# Mutating a nanobody against an Asp23/Gls24 family protein

The target is an Asp23/Gls24 family envelope stress response protein from Intrasporangiaceae, possibly a single domain of it: MFPSAGSDSADTLVVREWVLVGQLREVVVGIAGVTPTQIVVGLDANQCVSARVHITATYGAVLADAAGTVRDAVGATLVDLLGSDALPEDGVPVDVVIDDITP

The starting binder is a 121-residue nanobody (VHH): EVQLVESGGGTVQPGGSLRLSCEVSGTFAIILATGWDRQAPGKQRELVATIFRGGKTIYADSVKGRFAISRDKDKNTVYLEMNNLKPEDTAVYYCDVLYIGFATGILTGSWGQGTQVTVSS

A model of the two together, with the target as the first chain:
């Protein structure tokens, strides 16, 4: 649902942030064995753009492989969307959190 | 603080074209994404187009193939070329930006006051 807001953004979701998170969510949705539950984009301790991706994994999935695939895909997407010159030399920090395992 | 100045709106006949401009000025570390939204009378505000810092663009289905978003990095200006305009495109068009504040280091959004586009026969 599109966030509704006046000219004041104090109580509203930032529209372009919602679009950015949506692009990341679409990438994660395309990965077998996982379902994205929450994606947060922000700055890490080094003031670099970072993401935390929460997923639910399907029972029987190899969790380390799933988390690595999600991390790599989200990181590559952020480089593509934001440009490598706006990101750290050693890649975008992406943390993957597995909140649940479903049948 | 970031300021956005929209311009280029006006009244055109169906099938006509307009070019909207959005100049982003003020103090920021980096702009991550810019885009256009619109709101027609009695309707909810809707996404029109987005351009990310890396150059990727996204369009609403209703404008795809007719509108083109672009940017001039040197001027921090974003454009919306609107072609084959239809009465349904009549709305106030708003530019907004996602950026990192220079002093704050925080992801922040801002948007302008809007520019009217009217398509009437």
């Amino acid at each position: 649902m599109f966030p509704s807001a006046g000219s004041d953004s104090a109580d509203t979701l930032v529209v372009r942030e919602w679009v950015l998170v949506g692009q990341l969510r679409e990438v994660v949705v395309g990965i077998a064995g996982v379902t994205p539950t929450q994606i947060v984009v922000g700055l890490d301790a080094n003031q670099c753009v970072s993401a935390r991706v929460h997923i639910t994994a399907t029972y029987g999935a190899v969790l380390a492989d799933a988390a690595g695939t999600v991390r790599d895909a989200v990181g590559a997407t952020l480089v593509d969307l934001l440009g490598s010159d706006a990101l750290p030399e050693d890649g975008v920090p992406v943390d993957v959190v597995i909140d649940d395992i479903t049948p | 603080e970031v300021q956005l100045v929209e311009s280029g709106g006006g009244t055109v006949q169906p099938g006509g074209s307009l070019r909207l401009s959005c100049e982003v000025s003020g103090t920021f570390a980096i702009i991550l994404a810019t885009g256009w939204d619109r709101q027609a009378p009695g309707k909810q505000r809707e996404l029109v187009a987005t351009i990310f810092r890396g150059g990727k663009t996204i369009y609403a289905d209703s404008v795809k193939g007719r509108f083109a978003i672009s940017r001039d990095k040197d001027k921090n200006t974003v454009y919306l070329e609107m072609n084959n305009l239809k009465p349904e495109d009549t709305a106030v068009y708003y530019c907004d930006v996602l950026y990192i504040g220079f002093a704050t280091g925080i992801l922040t959004g801002s948007w302008g006051q809007g520019t009217q586009v009217t398509v009437s026969s």

The site on the target includes helical residues Val19, Leu20, Gln23, Asp80, Leu81, Leu82, Asp85 and Ala86, strand residues Val41 to Leu43, Gln47 and Val49, and loop residues such as Arg16 and Trp18. Numbering runs sequentially along each chain, without an antibody scheme. All structures and binding effects here are computed predictions, and none is measured.

Each variant is built on and compared with the baseline, the best design so far. Mutations are always in the binder, either in its framework or in its three binding loops, CDR1 to CDR3.

## 1. What do Leu32 to Trp in CDR1 and Thr50 to Ile in CDR2 do?

Result: The pair is predicted to be very harmful. Leu32 touches the target's Leu82, and the larger Trp also reaches Leu20, Val41 and Val49. Ile50, however, lacks the hydroxyl with which Thr hydrogen-bonds to the target's Arg16, and binder Ala49 loses its bond to that residue too. Lost polar contacts or excess bulk could be responsible.

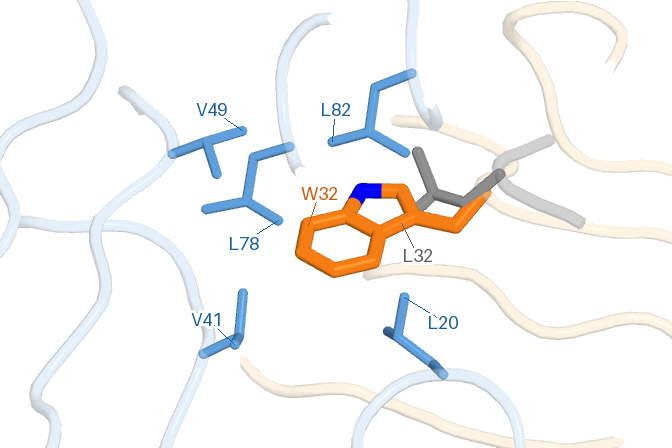
Leu32 to Trp near target Leu20, Val41, Val49 and Leu82, with the old side chain gray, the new one orange and target residues blue. Throughout, dashed lines are the polar contacts of just the one model drawn; a bond that most other predictions lack is treated as absent in the text.

## 2. How do Arg53 to Tyr and Ile58 to Tyr, both in CDR2, fare?

Result: Together they are predicted to be very harmful. Arg53 forms a salt bridge with the target's Asp85 and hydrogen bonds to the backbone of Leu81 and Leu82. Tyr53 keeps only nonpolar contacts with Leu82 and Ala86. Tyr58 adds a hydrogen bond to the target's Gln23, which apparently does not compensate.

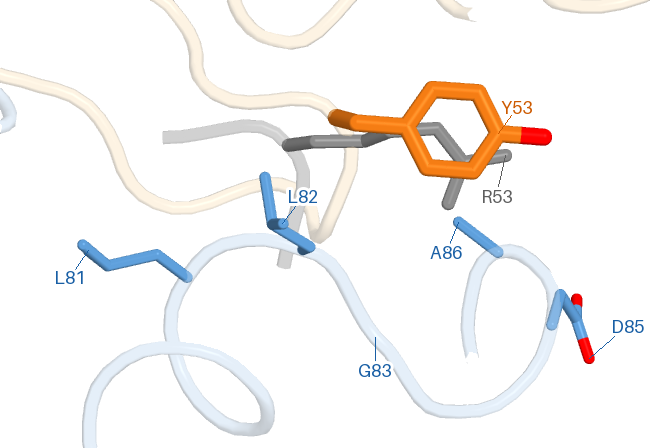
Arg53 to Tyr beside target Leu81, Leu82, Asp85 and Ala86.

## 3. What follows from Leu98 to Arg in CDR3?

Result: This mutation is predicted to be harmful. Leu98 lies against the target's Arg16 and Glu17, whereas Arg98 meets Trp18 and the binder shifts. Binder Ala49 and Thr50 lose their hydrogen bonds to Arg16. A positive charge so near a target arginine may be unwelcome.

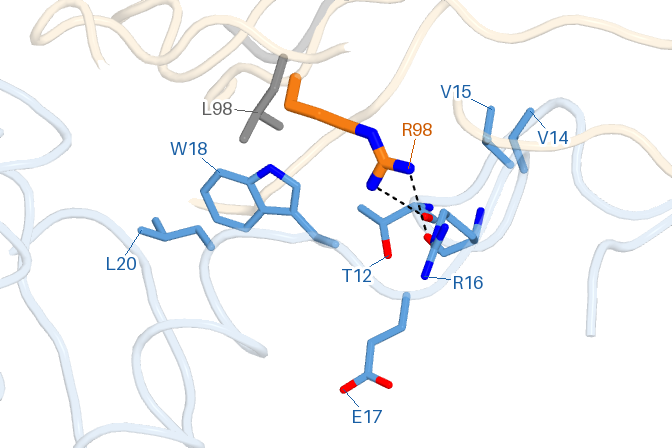
Leu98 to Arg with target Arg16, Glu17 and Trp18.

## 4. What about Phe52 to Tyr in CDR2 with Asp96 to Glu in CDR3?

Result: The combination is predicted to be harmless, with no clear gain. Tyr52 keeps Phe's contacts with target Leu20, Gln23 and Leu81, gives up Val19 and hydrogen-bonds to Gln23. Glu96 preserves the salt bridge to the target's Arg16 and also bonds to its backbone. Both retain the original chemistry, which may explain the tolerance.

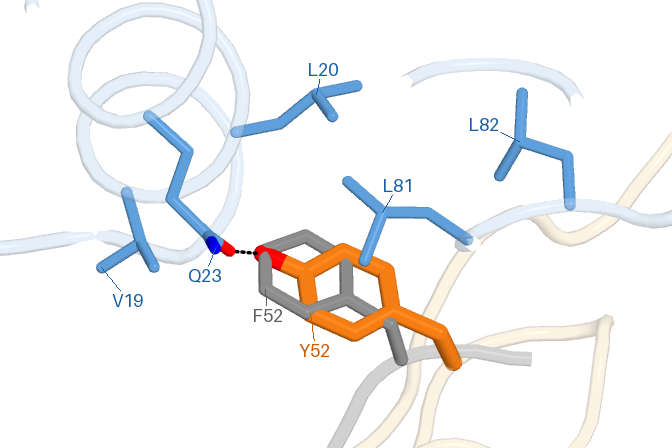
Phe52 to Tyr among target Val19, Leu20, Gln23 and Leu81.

## 5. Does Gly109 to Glu in CDR3 change anything?

Result: The effect is predicted to be neutral. Gly109 only grazes the target, while Glu hydrogen-bonds to the backbone of target Val15, Arg16 and Glu17. The cost of stripping water from a carboxylate may offset these new bonds.

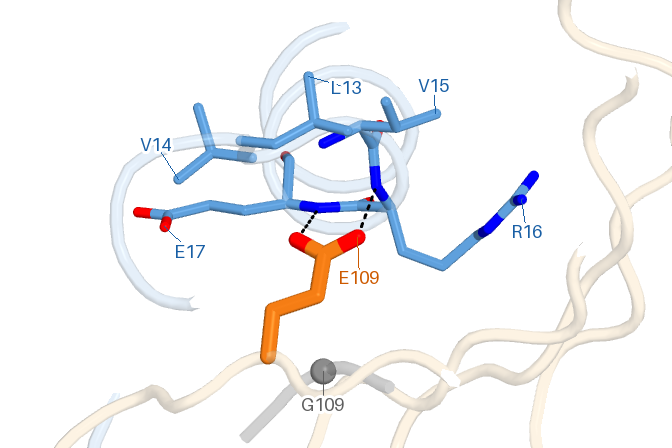
Gly109 to Glu alongside target Val14 to Glu17.

## 6. What happens with Ala33 to Arg and Gly35 to Ala in CDR1?

Result: This variant is predicted to be very harmful. Both original residues only brush the target's Arg16. Arg33 gains a salt bridge to Glu17, and Ala35 has no lasting contact. Meanwhile binder Asp37, Ala49 and Thr50 all lose polar links to Arg16, suggesting that added bulk or charge displaces it.

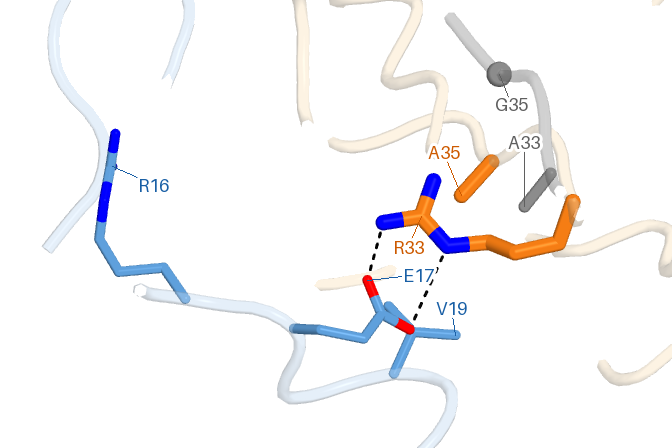
Ala33 to Arg and Gly35 to Ala near target Arg16, Glu17 and Val19.

## 7. How does Leu98 to Phe in CDR3 compare?

Result: Phe is predicted to be harmless, leaving the baseline in place. It stays against the target's Arg16 but leaves Glu17. Binder Asp37 and Ala49 lose their links to Arg16, while Gly105 and Leu107 gain backbone hydrogen bonds to target Leu43 and Val41. These changes may balance out.

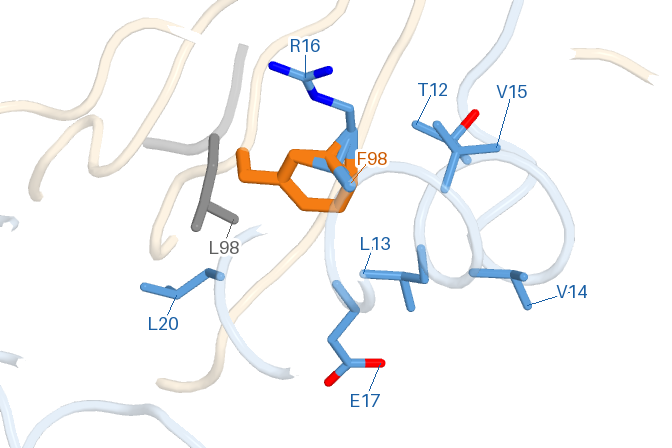
Leu98 to Phe near target Val15, Arg16 and Glu17.

## 8. What is the effect of Gly54 to Ala in CDR2?

Result: The mutation is predicted to be neutral. The backbone hydrogen bond to the target's Leu81 survives, and the new methyl group touches Leu81 and Leu82. There seems to be room for it, but little reward.

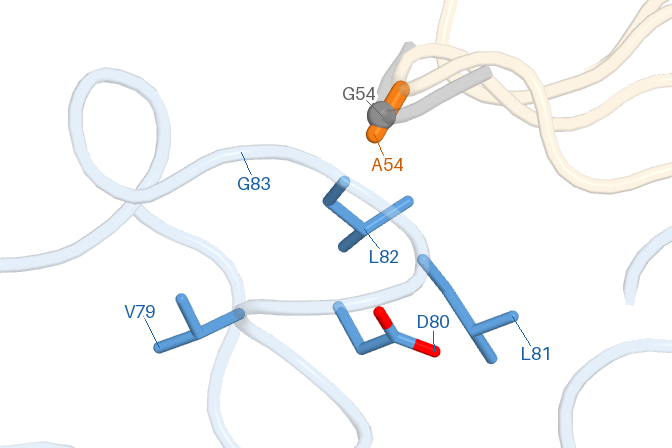
Gly54 to Ala beside target Asp80, Leu81 and Leu82.

## 9. What does Arg53 to Trp in CDR2 do?

Result: On its own, it is predicted to be harmful. Trp rests against the target's Leu82 but loses the Asp85 salt bridge, both hydrogen bonds and the Ala86 contact. Arginine probably suits this spot because it offers both a long nonpolar stem and a charged, hydrogen-bonding tip.

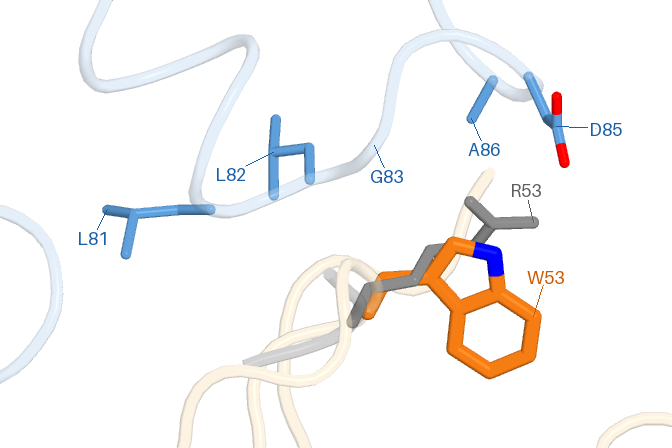
Arg53 to Trp with target Leu81, Leu82, Asp85 and Ala86.

## 10. How do Ile30 to Arg in CDR1 and Phe52 to Met in CDR2 fare?

Result: The pair is predicted to be harmless but no advance. Arg30 touches the target's Ala86 as Ile does. Met52 drops Gln23 but still covers Val19, Leu20 and Leu81, so this hydrophobic patch does not appear to require an aromatic ring.

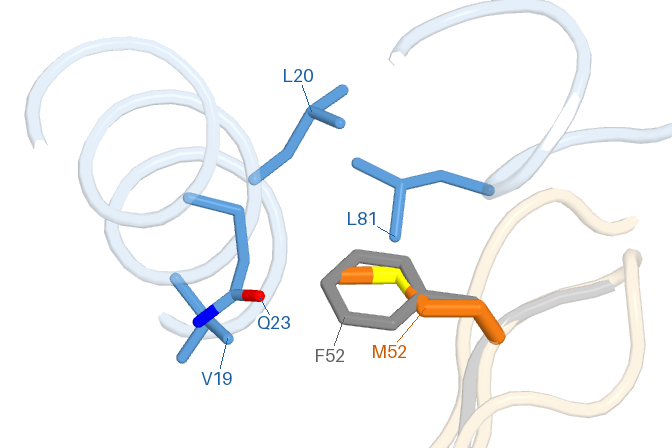
Phe52 to Met among target Val19, Leu20, Gln23 and Leu81.

## 11. What comes of Ile106 to Glu and Thr108 to Ser in CDR3?

Result: These mutations are predicted to be helpful, and both enter the baseline. Residue 106 only skims the target's Leu43 before and after, and Ser108 loses Thr's faint contact with Val14. Elsewhere, binder Leu32 reaches target Val49 and binder Leu107 reaches Leu43. The mutated residues' own contacts do not explain the gain, and neither can be credited alone.

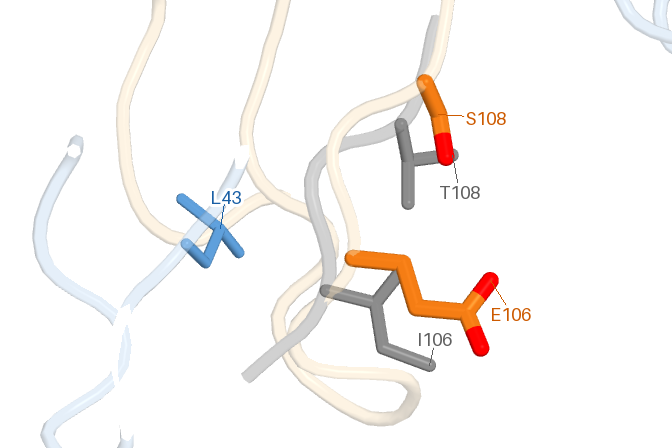
Ile106 to Glu and Thr108 to Ser, with target Leu43.

## 12. What about Ala33 to Leu in CDR1?

Result: Leu is predicted to be harmful here. Both side chains touch the target's Arg16, and binder Leu47 trades target Trp18 for Val15. Crowding beside Arg16 in this pose is possible, though the contacts give no clear reason.

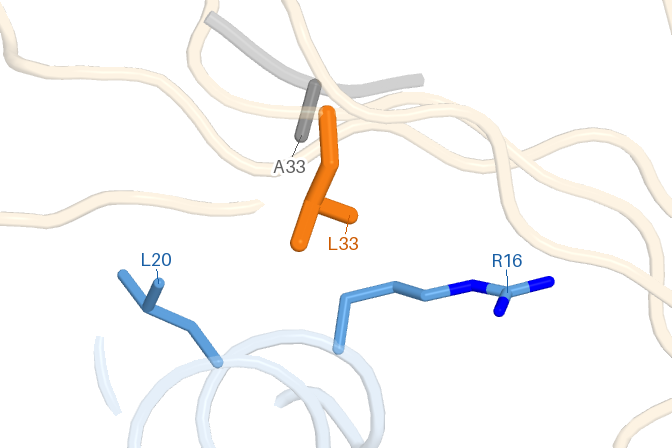
Ala33 to Leu near target Arg16 and Leu20.

## 13. What happens with Leu98 to Glu in CDR3?

Result: Glu is predicted to be helpful and joins the baseline. The binder shifts, and residue 98 moves from the target's Arg16 and Glu17 to Trp18 and Val19, hydrogen-bonding to the backbone of Val19 and Leu20. Binder Lys56 gains a salt bridge to target Asp80, while Ala33 leaves Arg16.

Backbone NH groups at the start of a helix often lack partners, and a carboxylate can cap them. That would explain why Glu offers something that Leu, Phe and Arg do not.

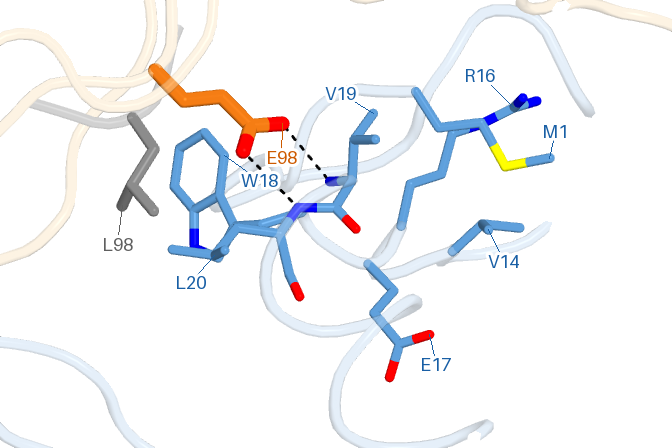
Leu98 to Glu beside target Arg16 to Leu20.

## 14. What do Phe52 to Asn and Arg53 to Trp in CDR2 do together?

Result: The double mutation is predicted to be harmful. Asn52 hydrogen-bonds to the target's Gln23 and keeps Leu81, but abandons Val19 and Leu20. Trp53 loses Arg's polar bonds and hardly meets the helix, although binder Lys73 picks up target Asp85. Since Trp53 is unfavorable alone, the share due to Asn52 is unknown.

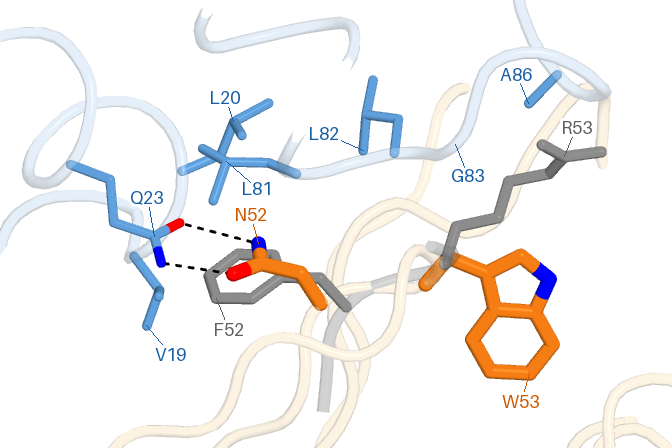
Phe52 to Asn and Arg53 to Trp near target Val19, Leu20, Gln23, Leu81 and Leu82.

## 15. How do Ala29 to Val in CDR1 and Phe102 to Arg in CDR3 fare?

Result: Their joint effect is predicted to be neutral. Val29 loses Ala's slight contact with the target's Leu43. Phe102 has no stable partner, and Arg only grazes Leu43 and Gln47. Both positions seem peripheral in this baseline.

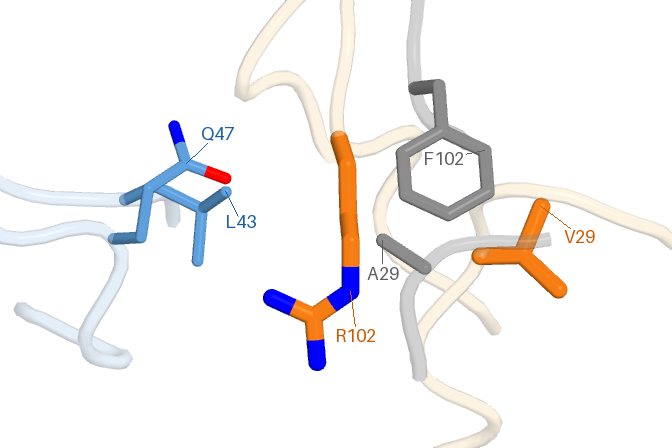
Ala29 to Val and Phe102 to Arg, with target Leu43 and Gln47.

## 16. And Phe102 to Arg in CDR3 by itself?

Result: Alone, it is predicted to be harmless, and the baseline stands. Neither side chain holds a contact with the target. A salt bridge appears between binder Asp37 and target Arg16, without evident benefit.

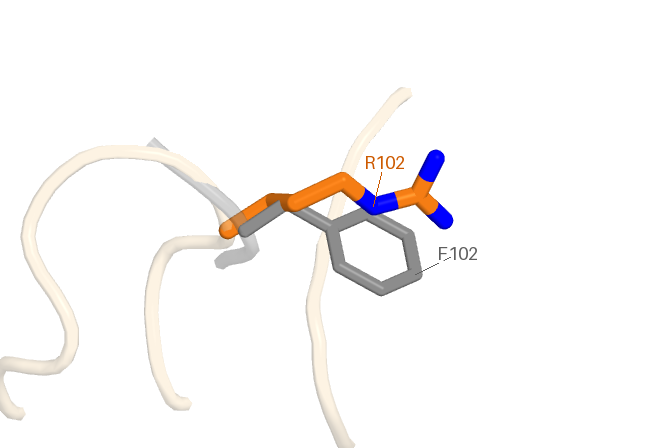
Phe102 to Arg, with no target residue near enough to draw.

## 17. What follows from Leu32 to Gln in CDR1?

Result: The substitution is predicted to be harmful. Gln touches the same target residues as Leu, namely Leu20 and Leu82. Placing a polar amide between two leucines probably sacrifices its hydration without supplying a bonding partner.

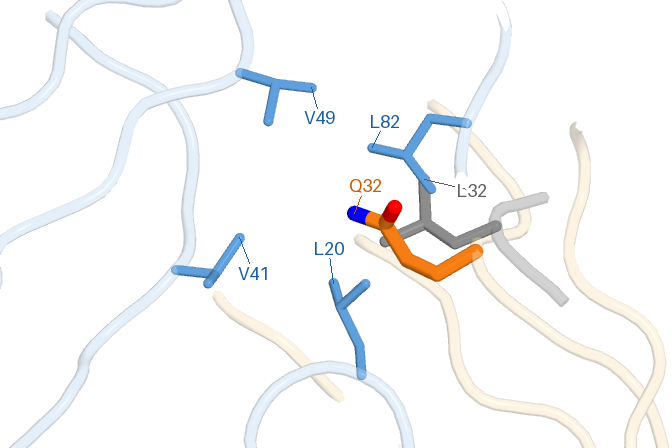
Leu32 to Gln among target Leu20, Val41, Val49 and Leu82.

## 18. What about Ala33 to Leu in CDR1 with Ile58 to Leu in CDR2?

Result: This pairing is predicted to be neutral. Ala33 now has no steady partner, and Leu33 reaches the target's Val19 and Leu20, while binder Leu32, Thr50 and Phe52 each lose a contact there. Leu58 meets target Gln23 just as Ile does. The contrast with variant 12 could reflect the shifted pose or the accompanying mutation.

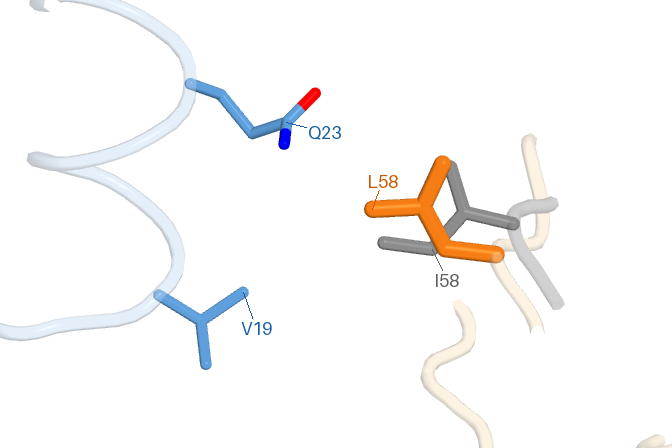
Ile58 to Leu near target Val19 and Gln23.

## 19. What does Gly101 to Pro in CDR3 do?

Result: Pro is predicted to be helpful and is kept. Gly101 has no lasting contact, and Pro only brushes the target's Leu43. Neighboring binder Phe102, however, now settles against Leu43 and Gln47, and binder Asp37 forms a salt bridge with target Arg16. Proline restricts the backbone, so it may hold the loop in a shape that fits the strand.

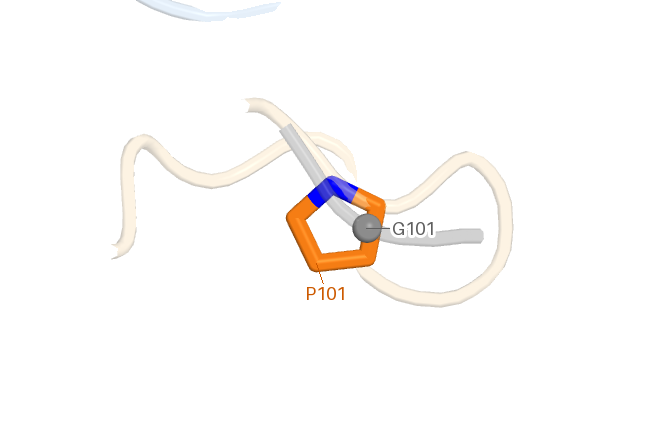
Gly101 to Pro, with no target residue near enough to draw.

## The final design

Variant 19 is the best overall, carrying Leu98 to Glu, Gly101 to Pro, Ile106 to Glu and Thr108 to Ser, all in CDR3. It is predicted to be a large improvement on the start, with a confidently modelled interface.

Its sequence is: EVQLVESGGGTVQPGGSLRLSCEVSGTFAIILATGWDRQAPGKQRELVATIFRGGKTIYADSVKGRFAISRDKDKNTVYLEMNNLKPEDTAVYYCDVEYIPFATGELSGSWGQGTQVTVSS

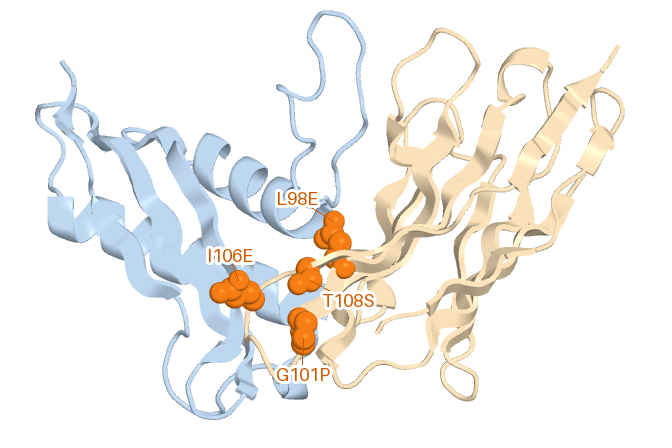
The final complex, with the target pale blue, the binder pale orange and the side chains that differ from the start as orange spheres.

## What this target wants

The predictions favor hydrophobic side chains against the target's Val19, Leu20, Leu81 and Leu82. Leu suits binder position 32, and Phe suits 52, where Tyr and Met are tolerated in paired mutations.

Around that patch, they favor well-placed polar groups. Binder Arg53 engages target Asp85 and the nearby backbone, and binder Glu98 accepts hydrogen bonds from the backbone of Val19 and Leu20. Salt bridges from binder Lys56 to Asp80 and from binder Asp37 to Arg16 accompany these, though neither position is mutated. In CDR3, Pro101 is favored, with Ile100, Phe102 and Gly105 meeting the target's Leu43. Glu106 and Ser108 are supported only as a pair.

The predictions argue against aromatic replacements for Arg53, Arg at 98 and Gln at 32. They also suggest caution with bulk at 33, whose effect varies with context. Extra contacts alone are a poor guide, since several variants add hydrogen bonds or salt bridges with no predicted gain.